Scientist: The target is bacterial 5-carboxymethyl-2-hydroxymuconate Delta-isomerase: MPQIAIEYSANLEGAFDPAALASALHATAAEAIGVELESCKTRLVPVERWVIGDGGPRHAMLHVDFRILSGRDQAAKTRLGEGLLARAAEALKGAEGRFDLQVTVEVHDLDRANYHKISLARAG

The starting nanobody, numbered sequentially rather than by an antibody scheme, is: QVQLVESGGGLVQVGGSLRLSCVVSGSIFNDVMLGWYRQAPGKRREMVADIYSDDSTFYAGSVKGRFTISRDNAKKTSYLQMNNVKPEDTGVYYCRLSNRRVYWGQGTQVTVSS

The predicted pose of the binder on its target:
Amino acid sequence: MPQIAIEYSANLEGAFDPAALASALHATAAEAIGVELESCKTRLVPVERWVIGDGGPRHAMLHVDFRILSGRDQAAKTRLGEGLLARAAEALKGAEGRFDLQVTVEVHDLDRANYHKISLARAG
Amino acid sequence: QVQLVESGGGLVQVGGSLRLSCVVSGSIFNDVMLGWYRQAPGKRREMVADIYSDDSTFYAGSVKGRFTISRDNAKKTSYLQMNNVKPEDTGVYYCRLSNRRVYWGQGTQVTVSS
């Protein structure tokens, strides 16, 4: 059920491994809030054009939008958000000093009553 | 119409030197980040060196002390001087220019032979 987007300014390409970060975020969520690993779905979105602050070329950003089914208390969402941020910061160690870099995480509830899912298995 | 054209790649012996050039054509060369990135087969593209508009530089740990990035604003050219090359330096080297968006060159092959 987690629906995840990692959006990052394209100047961060080559500075981190987006797929490895996605895997680390999935593991963090499984540990922090007990979601099934297989239900975590991350889209990796390099942002082709961006303007941050004064528009200078040193600015960069990475934002995690992490959506989970409603029902967790605030303490659980706080632990998840802090864990996600720690993983993102660790993944971006190679970009430190090269950019004026901002890393952000949001944890949002999905409306449980309006969340619909089906799994369609592959033959063979 | 920003275009980046790399040159200077080729075969180089372990411990040797090679200089890569990237000529930038188009109207944007002020207030930009220029860089060199590389990709080995089966690996992700990685940063090698960046040079900023104030001429400050940053290097990947694996090339620090061996490679030097520089820029010539009059010629709109970025250079990567590669000294004391190692087998792990083999790959396709890409020039990059960044200014609220990213432009890439086509890449130039560098092959380090023993």

Colleague: All structures and binding effects here are computed predictions, not experimental findings.

Scientist: The first round is M33->L/R100->N. In CDR1, M33 rests on target F99. In CDR3, R100 pairs backbones with target W50 and lies against target G55, hydrogen bonding to its backbone. What do you predict for engagement?

Colleague: Probably stronger engagement. L33 only grazes target P57 and F99, while N100 keeps both hydrogen bonds and adds another to the target W50 backbone. Binder Y52 also gains contact with target P57. A shorter polar side chain may suit this exposed backbone, though the two swaps cannot be separated. Both enter the parent sequence.

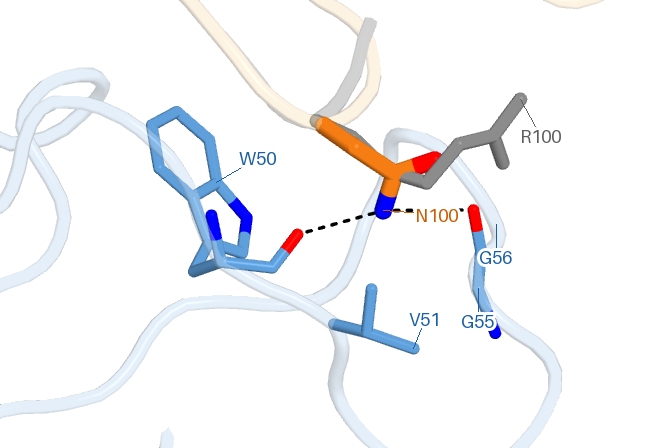
R100->N beside target W50 and G55, with the old side chain gray, the new one orange and target residues blue. In every panel, a dashed line is a polar contact in that particular model; a bond that most other predictions lack is treated as absent in the text.

Scientist: Next is Y52->V/R101->V. Y52 in CDR2 touches target P57 and R58 and bonds to the target R98 backbone. R101 in CDR3 lies against the like-charged target R49. Does this variant bind more tightly?

Colleague: No, predicted binding is essentially unchanged, so the parent stays. Both valines keep the packing, but the backbone bond goes, and target R58 trades its salt bridge with binder D54 for one with binder D50, also meeting binder S56 and F58. Those contacts, or relief of the repulsion at 101, may offset the losses.

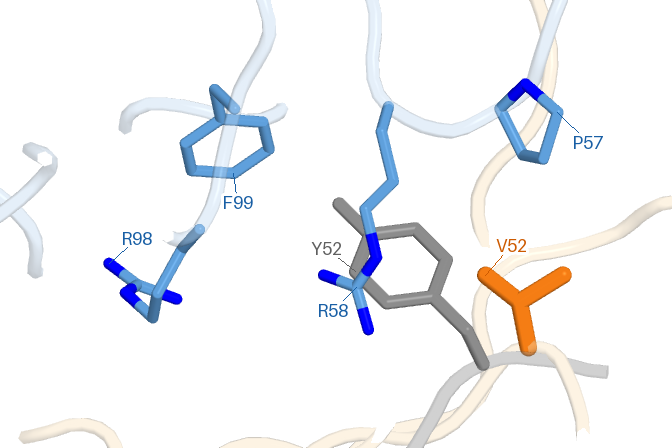
Y52->V with target P57, R58 and R98.

Scientist: In CDR3, N99 skims target W50 and P57, and N100 bonds to the backbone of target W50 and G55. Would N99->R/N100->Q compromise the hold?

Colleague: Unlikely; the hold is predicted to tighten. R99 bonds to the target G55 backbone. Q100 keeps the backbone pairing and the G55 bond, and fits against target W50, V51 and G55. Framework R44 stops packing against target D17, but the longer polar side chains seem to reach this loop better. Both swaps join the parent sequence.

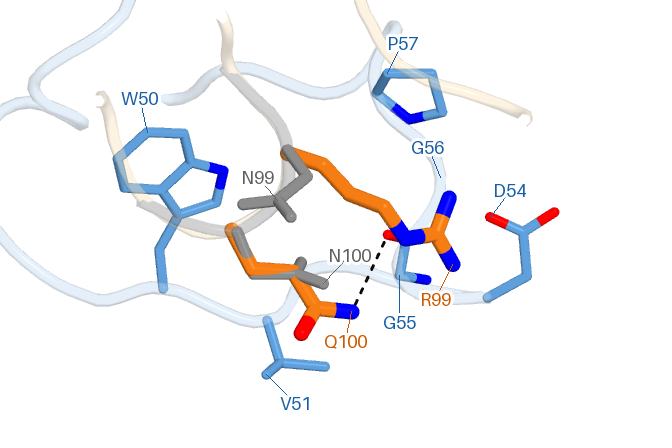
N99->R/N100->Q with target W50, V51, G55 and P57.

Scientist: Does F58->G/R99->F compromise binding relative to that parent? F58 in CDR2 covers target G97 and R98, and R99 has its bond to target G55.

Colleague: Yes, severely in the prediction. G58 makes no lasting contact, and binder F99 leans on target P57 instead. Binder Y37 loses its bond to target R98, and Q100 its packing on target G55. Removing the ring at 58 plausibly leaves that target arginine unsupported, though both swaps may contribute.

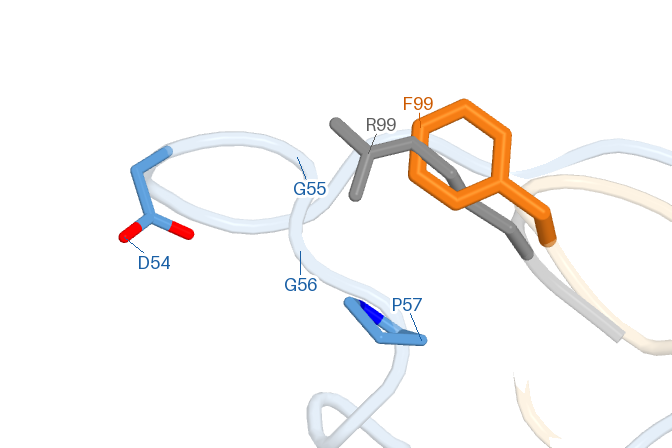
R99->F with target G55, G56 and P57.

Scientist: V32 in CDR1 just brushes target P57, while Q100 engages target W50, V51 and G55. What should V32->M/Q100->Y do to engagement?

Colleague: Weaker engagement is expected. M32 remains marginal, and Y100 keeps the backbone pairing but loses the packing on target W50 and the bond to target G55. Binder D31 and V102 also part from target P57 and N11, respectively. A rigid ring may follow this loop less well than glutamine.

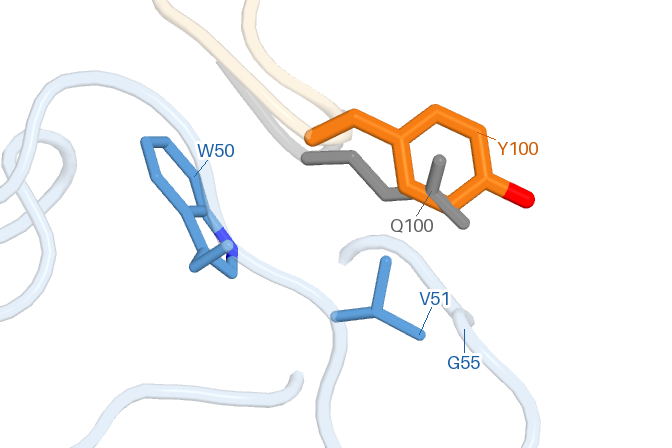
Q100->Y with target W50, V51 and G55.

Scientist: Y52->L/R101->L replaces the tyrosine on target P57, R58 and R98 and the arginine beside target R49. Is binding tighter?

Colleague: No, predicted binding is much weaker. L52 touches only target R58, and L101 stays on target R49. Binder D54 and S56 lose their polar links to target R58, which seems to outweigh new contacts from binder R44 to target F16 and D17 and from binder R99 to target W50. Unlike with the valines, no replacement salt bridge appears.

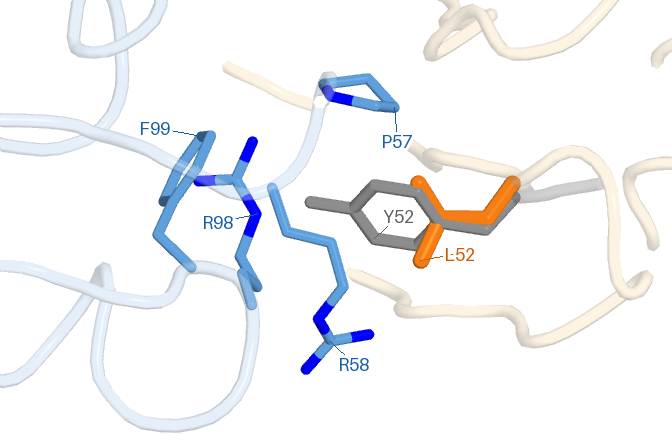
Y52->L with target P57, R58 and R98.

Scientist: D50 in CDR2 forms a salt bridge with target R98, and S98 in CDR3 hardly reaches target N11 and P57. Would D50->Y/S98->V loosen the hold?

Colleague: Yes, a large loss is predicted, with no reliable binding geometry from which to read contacts. Replacing the acidic partner of target R98 with a bulky ring is a plausible cause, but the valine could matter too.

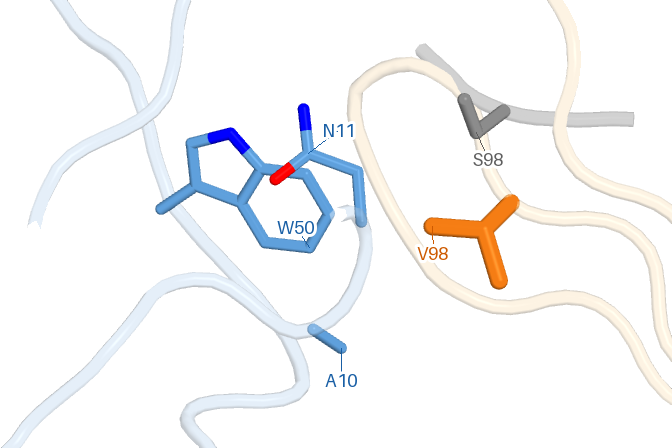
S98->V with target A10, N11 and W50.

Scientist: Does D54->M/F58->L compromise binding? Binder D54 pairs with the charge of target R58, and F58 lies over target G97 and R98.

Colleague: Yes, computed binding falls sharply. M54 finds no stable partner, L58 keeps only target R98, and binder L33 leaves target F99. Losing both a salt bridge and a broad aromatic face probably accounts for it.

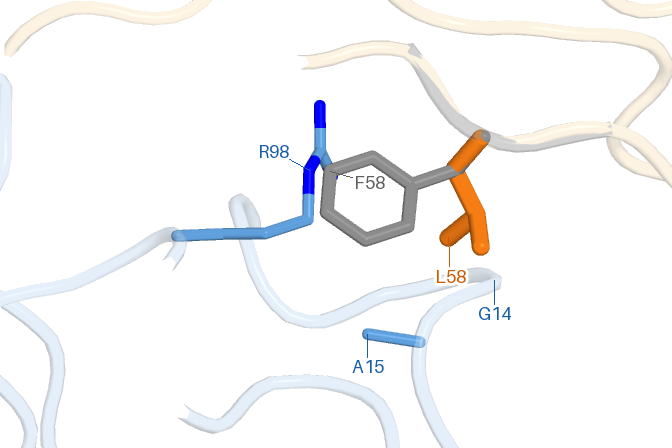
F58->L near target G14, A15 and R98, with the old binder laid onto the new pose.

Scientist: R99 bonds to target G55, and R101 sits against target R49. What is the likely consequence of R99->Y/R101->Y?

Colleague: Weaker engagement, by prediction. Y101 touches target E48 and R49 and hydrogen bonds to E48, which looks helpful. However, Y99 exchanges the G55 bond for contact with target P57, and Q100 no longer packs against target G55. The loosened grip there may cost more than Y101 adds.

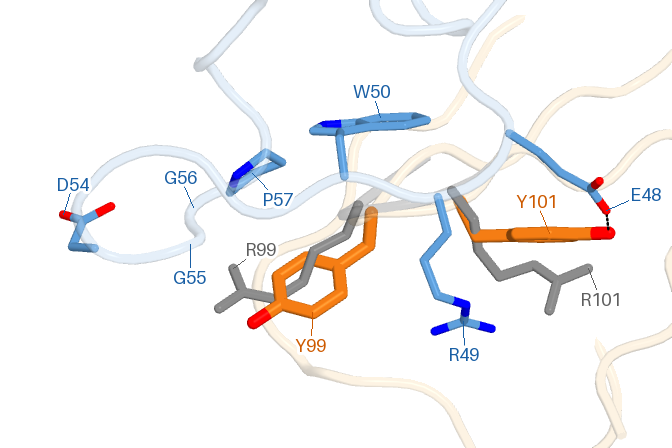
R99->Y/R101->Y with target E48, R49, G55 and P57.

Scientist: Does F58->V/R99->Y bind more tightly than the parent sequence? It alters the ring on target G97 and R98 and the arginine bonded to target G55.

Colleague: No, modelled binding is far weaker. V58 reaches only target R98, and Y99 again settles on target P57. Binder L33 and Y52 lose target F99 and P57, respectively. The drop exceeds that of the previous round, which shares Y99, suggesting that the ring at 58 matters, although position 101 also differs.

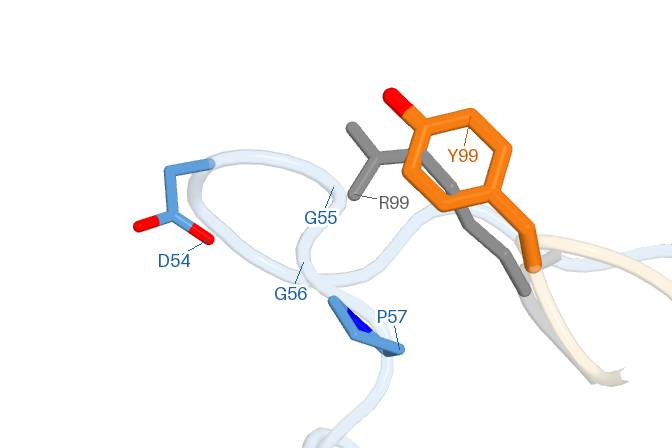
R99->Y with target G55, G56 and P57.

Scientist: Binder S98 lightly touches target N11 and P57, and R101 adjoins target R49. Would S98->E/R101->W compromise the hold?

Colleague: Yes, it is expected to suffer greatly. The binder cannot be placed with confidence, so contacts offer no explanation. There may be little room for a larger, charged residue at 98, or for tryptophan at 101.

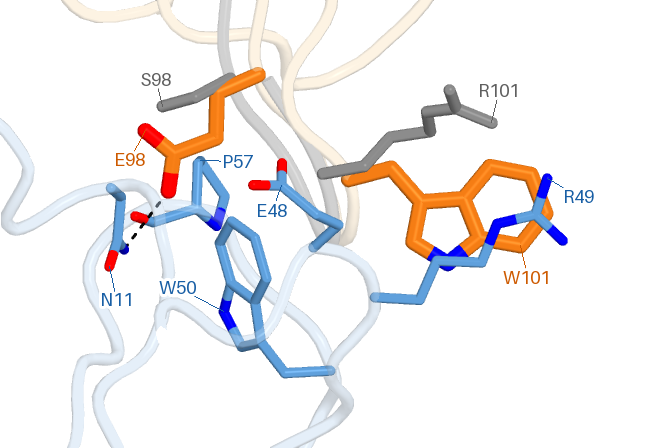
S98->E/R101->W with target N11, E48, R49 and P57.

Scientist: Y52 spans target P57, R58 and R98, and R99 reaches target G55. Does Y52->A/R99->L impair binding?

Colleague: Yes, it impairs predicted binding. A52 keeps only target R58, and L99 moves onto target P57, so both hydrogen bonds to the target backbone go, a likely cost. Binder D31 and Q100 also lose packing. Target R58 again switches from binder D54 to D50, perhaps cushioning the loss.

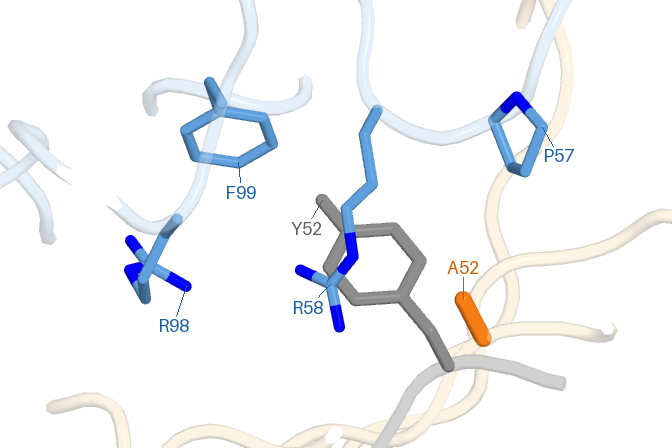
Y52->A with target P57, R58 and R98.

Scientist: What do you expect from V32->A/Y52->V? V32 grazes target P57, and Y52 contacts that proline along with target R58 and R98.

Colleague: Much weaker predicted engagement. A32 still grazes the proline, but V52 and binder D31 lose it, and Q100 loses packing on target G55. Target R58 makes the same switch to binder D50. Since V52 keeps the proline and is tolerated alongside V101, its effect seems to depend on the accompanying swap; V32 may help position CDR1.

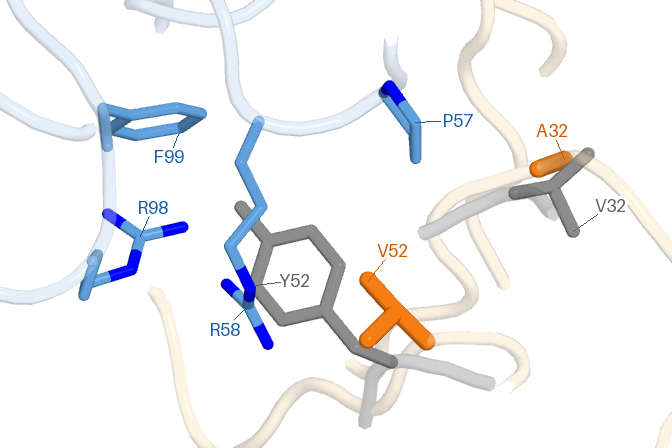
V32->A/Y52->V with target P57, R58 and R98.

Scientist: D31 in CDR1 rests against target P57, and Q100 against target W50, V51 and G55. Is D31->Y/Q100->V a tighter binder?

Colleague: No, it is predicted to be far weaker, and no dependable complex emerges. Valine lacks glutamine's reach and hydrogen bonding amide, while tyrosine might crowd the proline, but both explanations are conjecture.

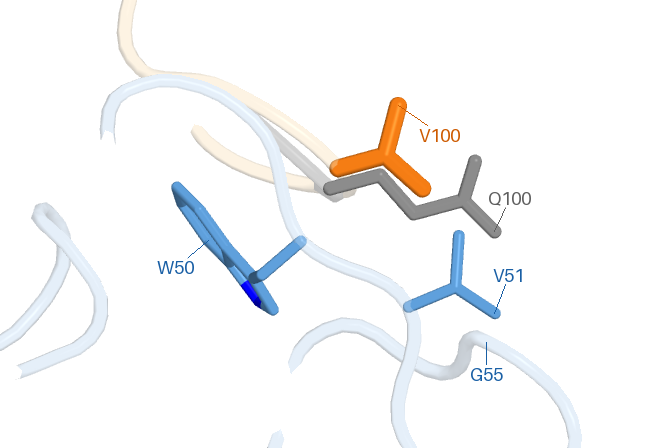
Q100->V with target W50, V51 and G55.

Scientist: Would D54->Y/V102->E weaken the hold? Binder D54 bridges to target R58, and V102 in CDR3 nestles among target A10, N11 and W50.

Colleague: Yes, the modelled hold weakens greatly. Y54 has no consistent contact. E102 keeps the same neighbors, but binder R96 lets go of target N11, and L33 of target F99. Besides the missing salt bridge, a carboxylate probably sits poorly against alanine and tryptophan.

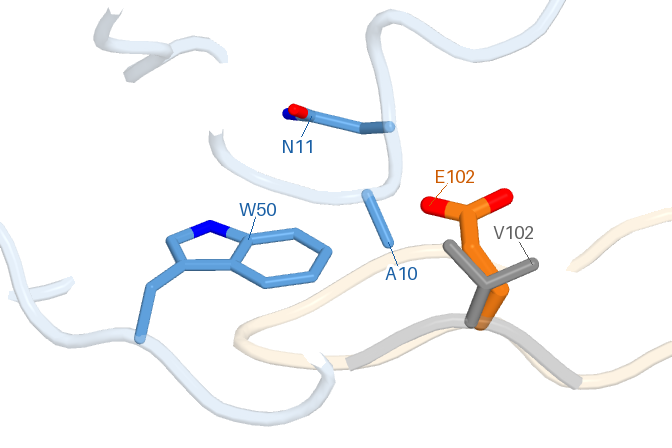
V102->E with target A10, N11 and W50.

Scientist: Y52->W/F58->H changes the rings around target R98, with Y52 also on target P57 and R58, and F58 on target G97. Does it compromise binding?

Colleague: Yes, heavily, according to the prediction. W52 adds contact with target F99 but lacks the bond to the target R98 backbone, and H58 loses target G97. Aromatic character alone seems insufficient for this pair of positions.

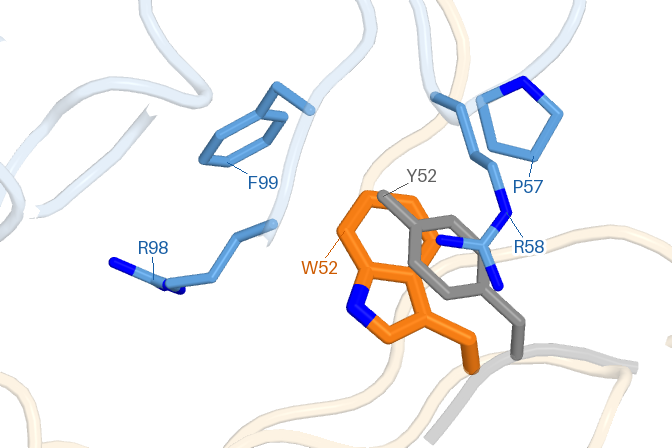
Y52->W with target P57, R58, R98 and F99.

Scientist: With F58 on target G97 and R98, and V102 on target A10, N11 and W50, how would F58->N/V102->W affect engagement?

Colleague: Far weaker engagement is predicted, with the binder's placement too uncertain to describe. Asparagine gives up the nonpolar face at 58, and tryptophan may overfill the valine's site.

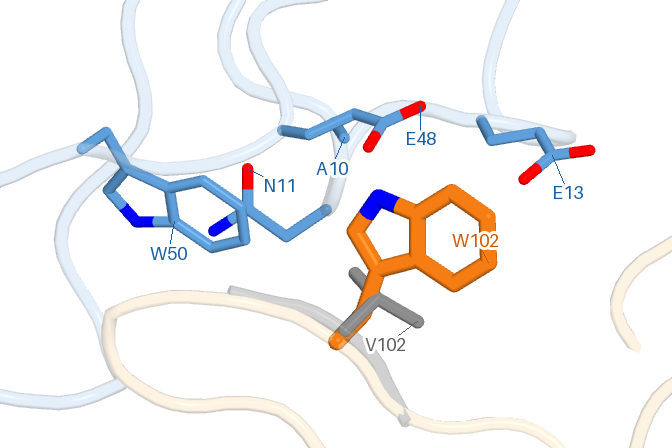
V102->W with target A10, N11 and W50.

Scientist: In CDR2, S56 hydrogen bonds to target R58, next to Y52 on target P57, R58 and R98. Does Y52->Q/S56->D bind more tightly?

Colleague: No, computed binding is weaker. D56 forms a salt bridge with target R58, and Q52 retains that arginine and the backbone bond but misses target P57. An extra, possibly solvent-exposed charge pair may not repay the lost packing.

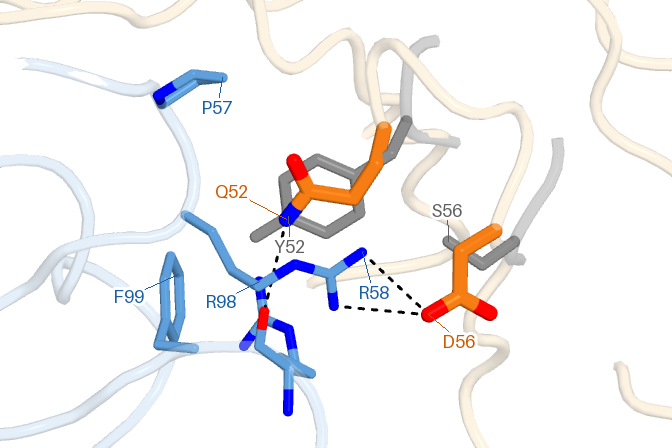
Y52->Q/S56->D with target P57, R58 and R98.

Scientist: V32 is at the fringe of target P57, and S56 bonds to target R58. Would V32->L/S56->Y compromise the hold?

Colleague: Yes, drastically in the prediction, leaving no trustworthy arrangement to inspect. Both swaps add bulk near the same target loop, so crowding is one possibility.

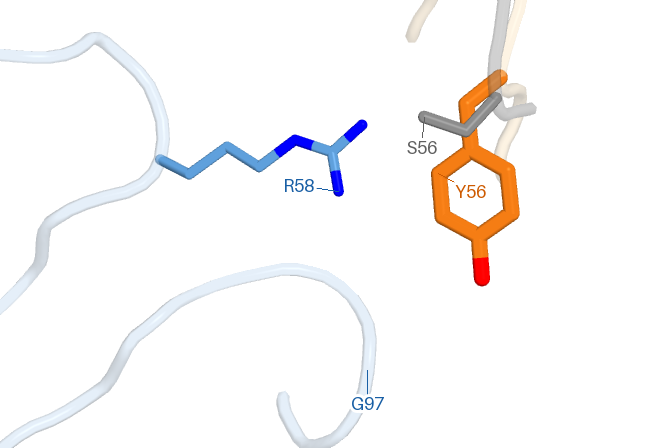
S56->Y with target R58 and G97.

Scientist: Which design comes out best overall?

Colleague: The parent sequence from the third round, which carries M33->L/N99->R/R100->Q and is predicted to bind far better than the start: QVQLVESGGGLVQVGGSLRLSCVVSGSIFNDVLLGWYRQAPGKRREMVADIYSDDSTFYAGSVKGRFTISRDNAKKTSYLQMNNVKPEDTGVYYCRLSRQRVYWGQGTQVTVSS

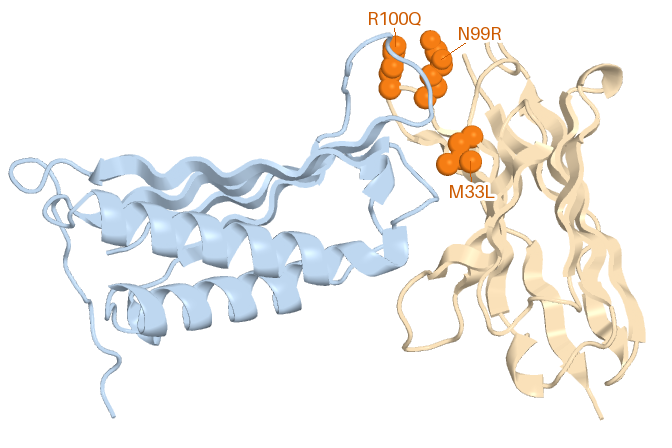
The whole final complex, with the target pale blue, the binder pale orange and the side chains changed from the start as orange spheres.

Scientist: What does this target want from a binder?

Colleague: The predictions favor acidic and aromatic partners for two target arginines. Target R98 is held by binder D50, Y37, M47 and F58, and target R58 by binder D54, S56 and Y52. Binder D31 and Y52 cover target P57, and L33 meets target F99. In CDR3, they favor long polar side chains, R99 and Q100, that bond to the backbone of target G55, with R96 on target N11 and a compact nonpolar V102 by target W50.

They disfavor variants that remove the acids at binder 50 or 54, replace F58, put hydrophobic or aromatic residues at 99 or 100, or add bulk or charge at 98 or 102. Y52 is safest kept, although one valine variant matches its parent, and no variant removing the like charge at 101 brings a gain. Because the swaps all come in pairs, these preferences for single positions remain inferences.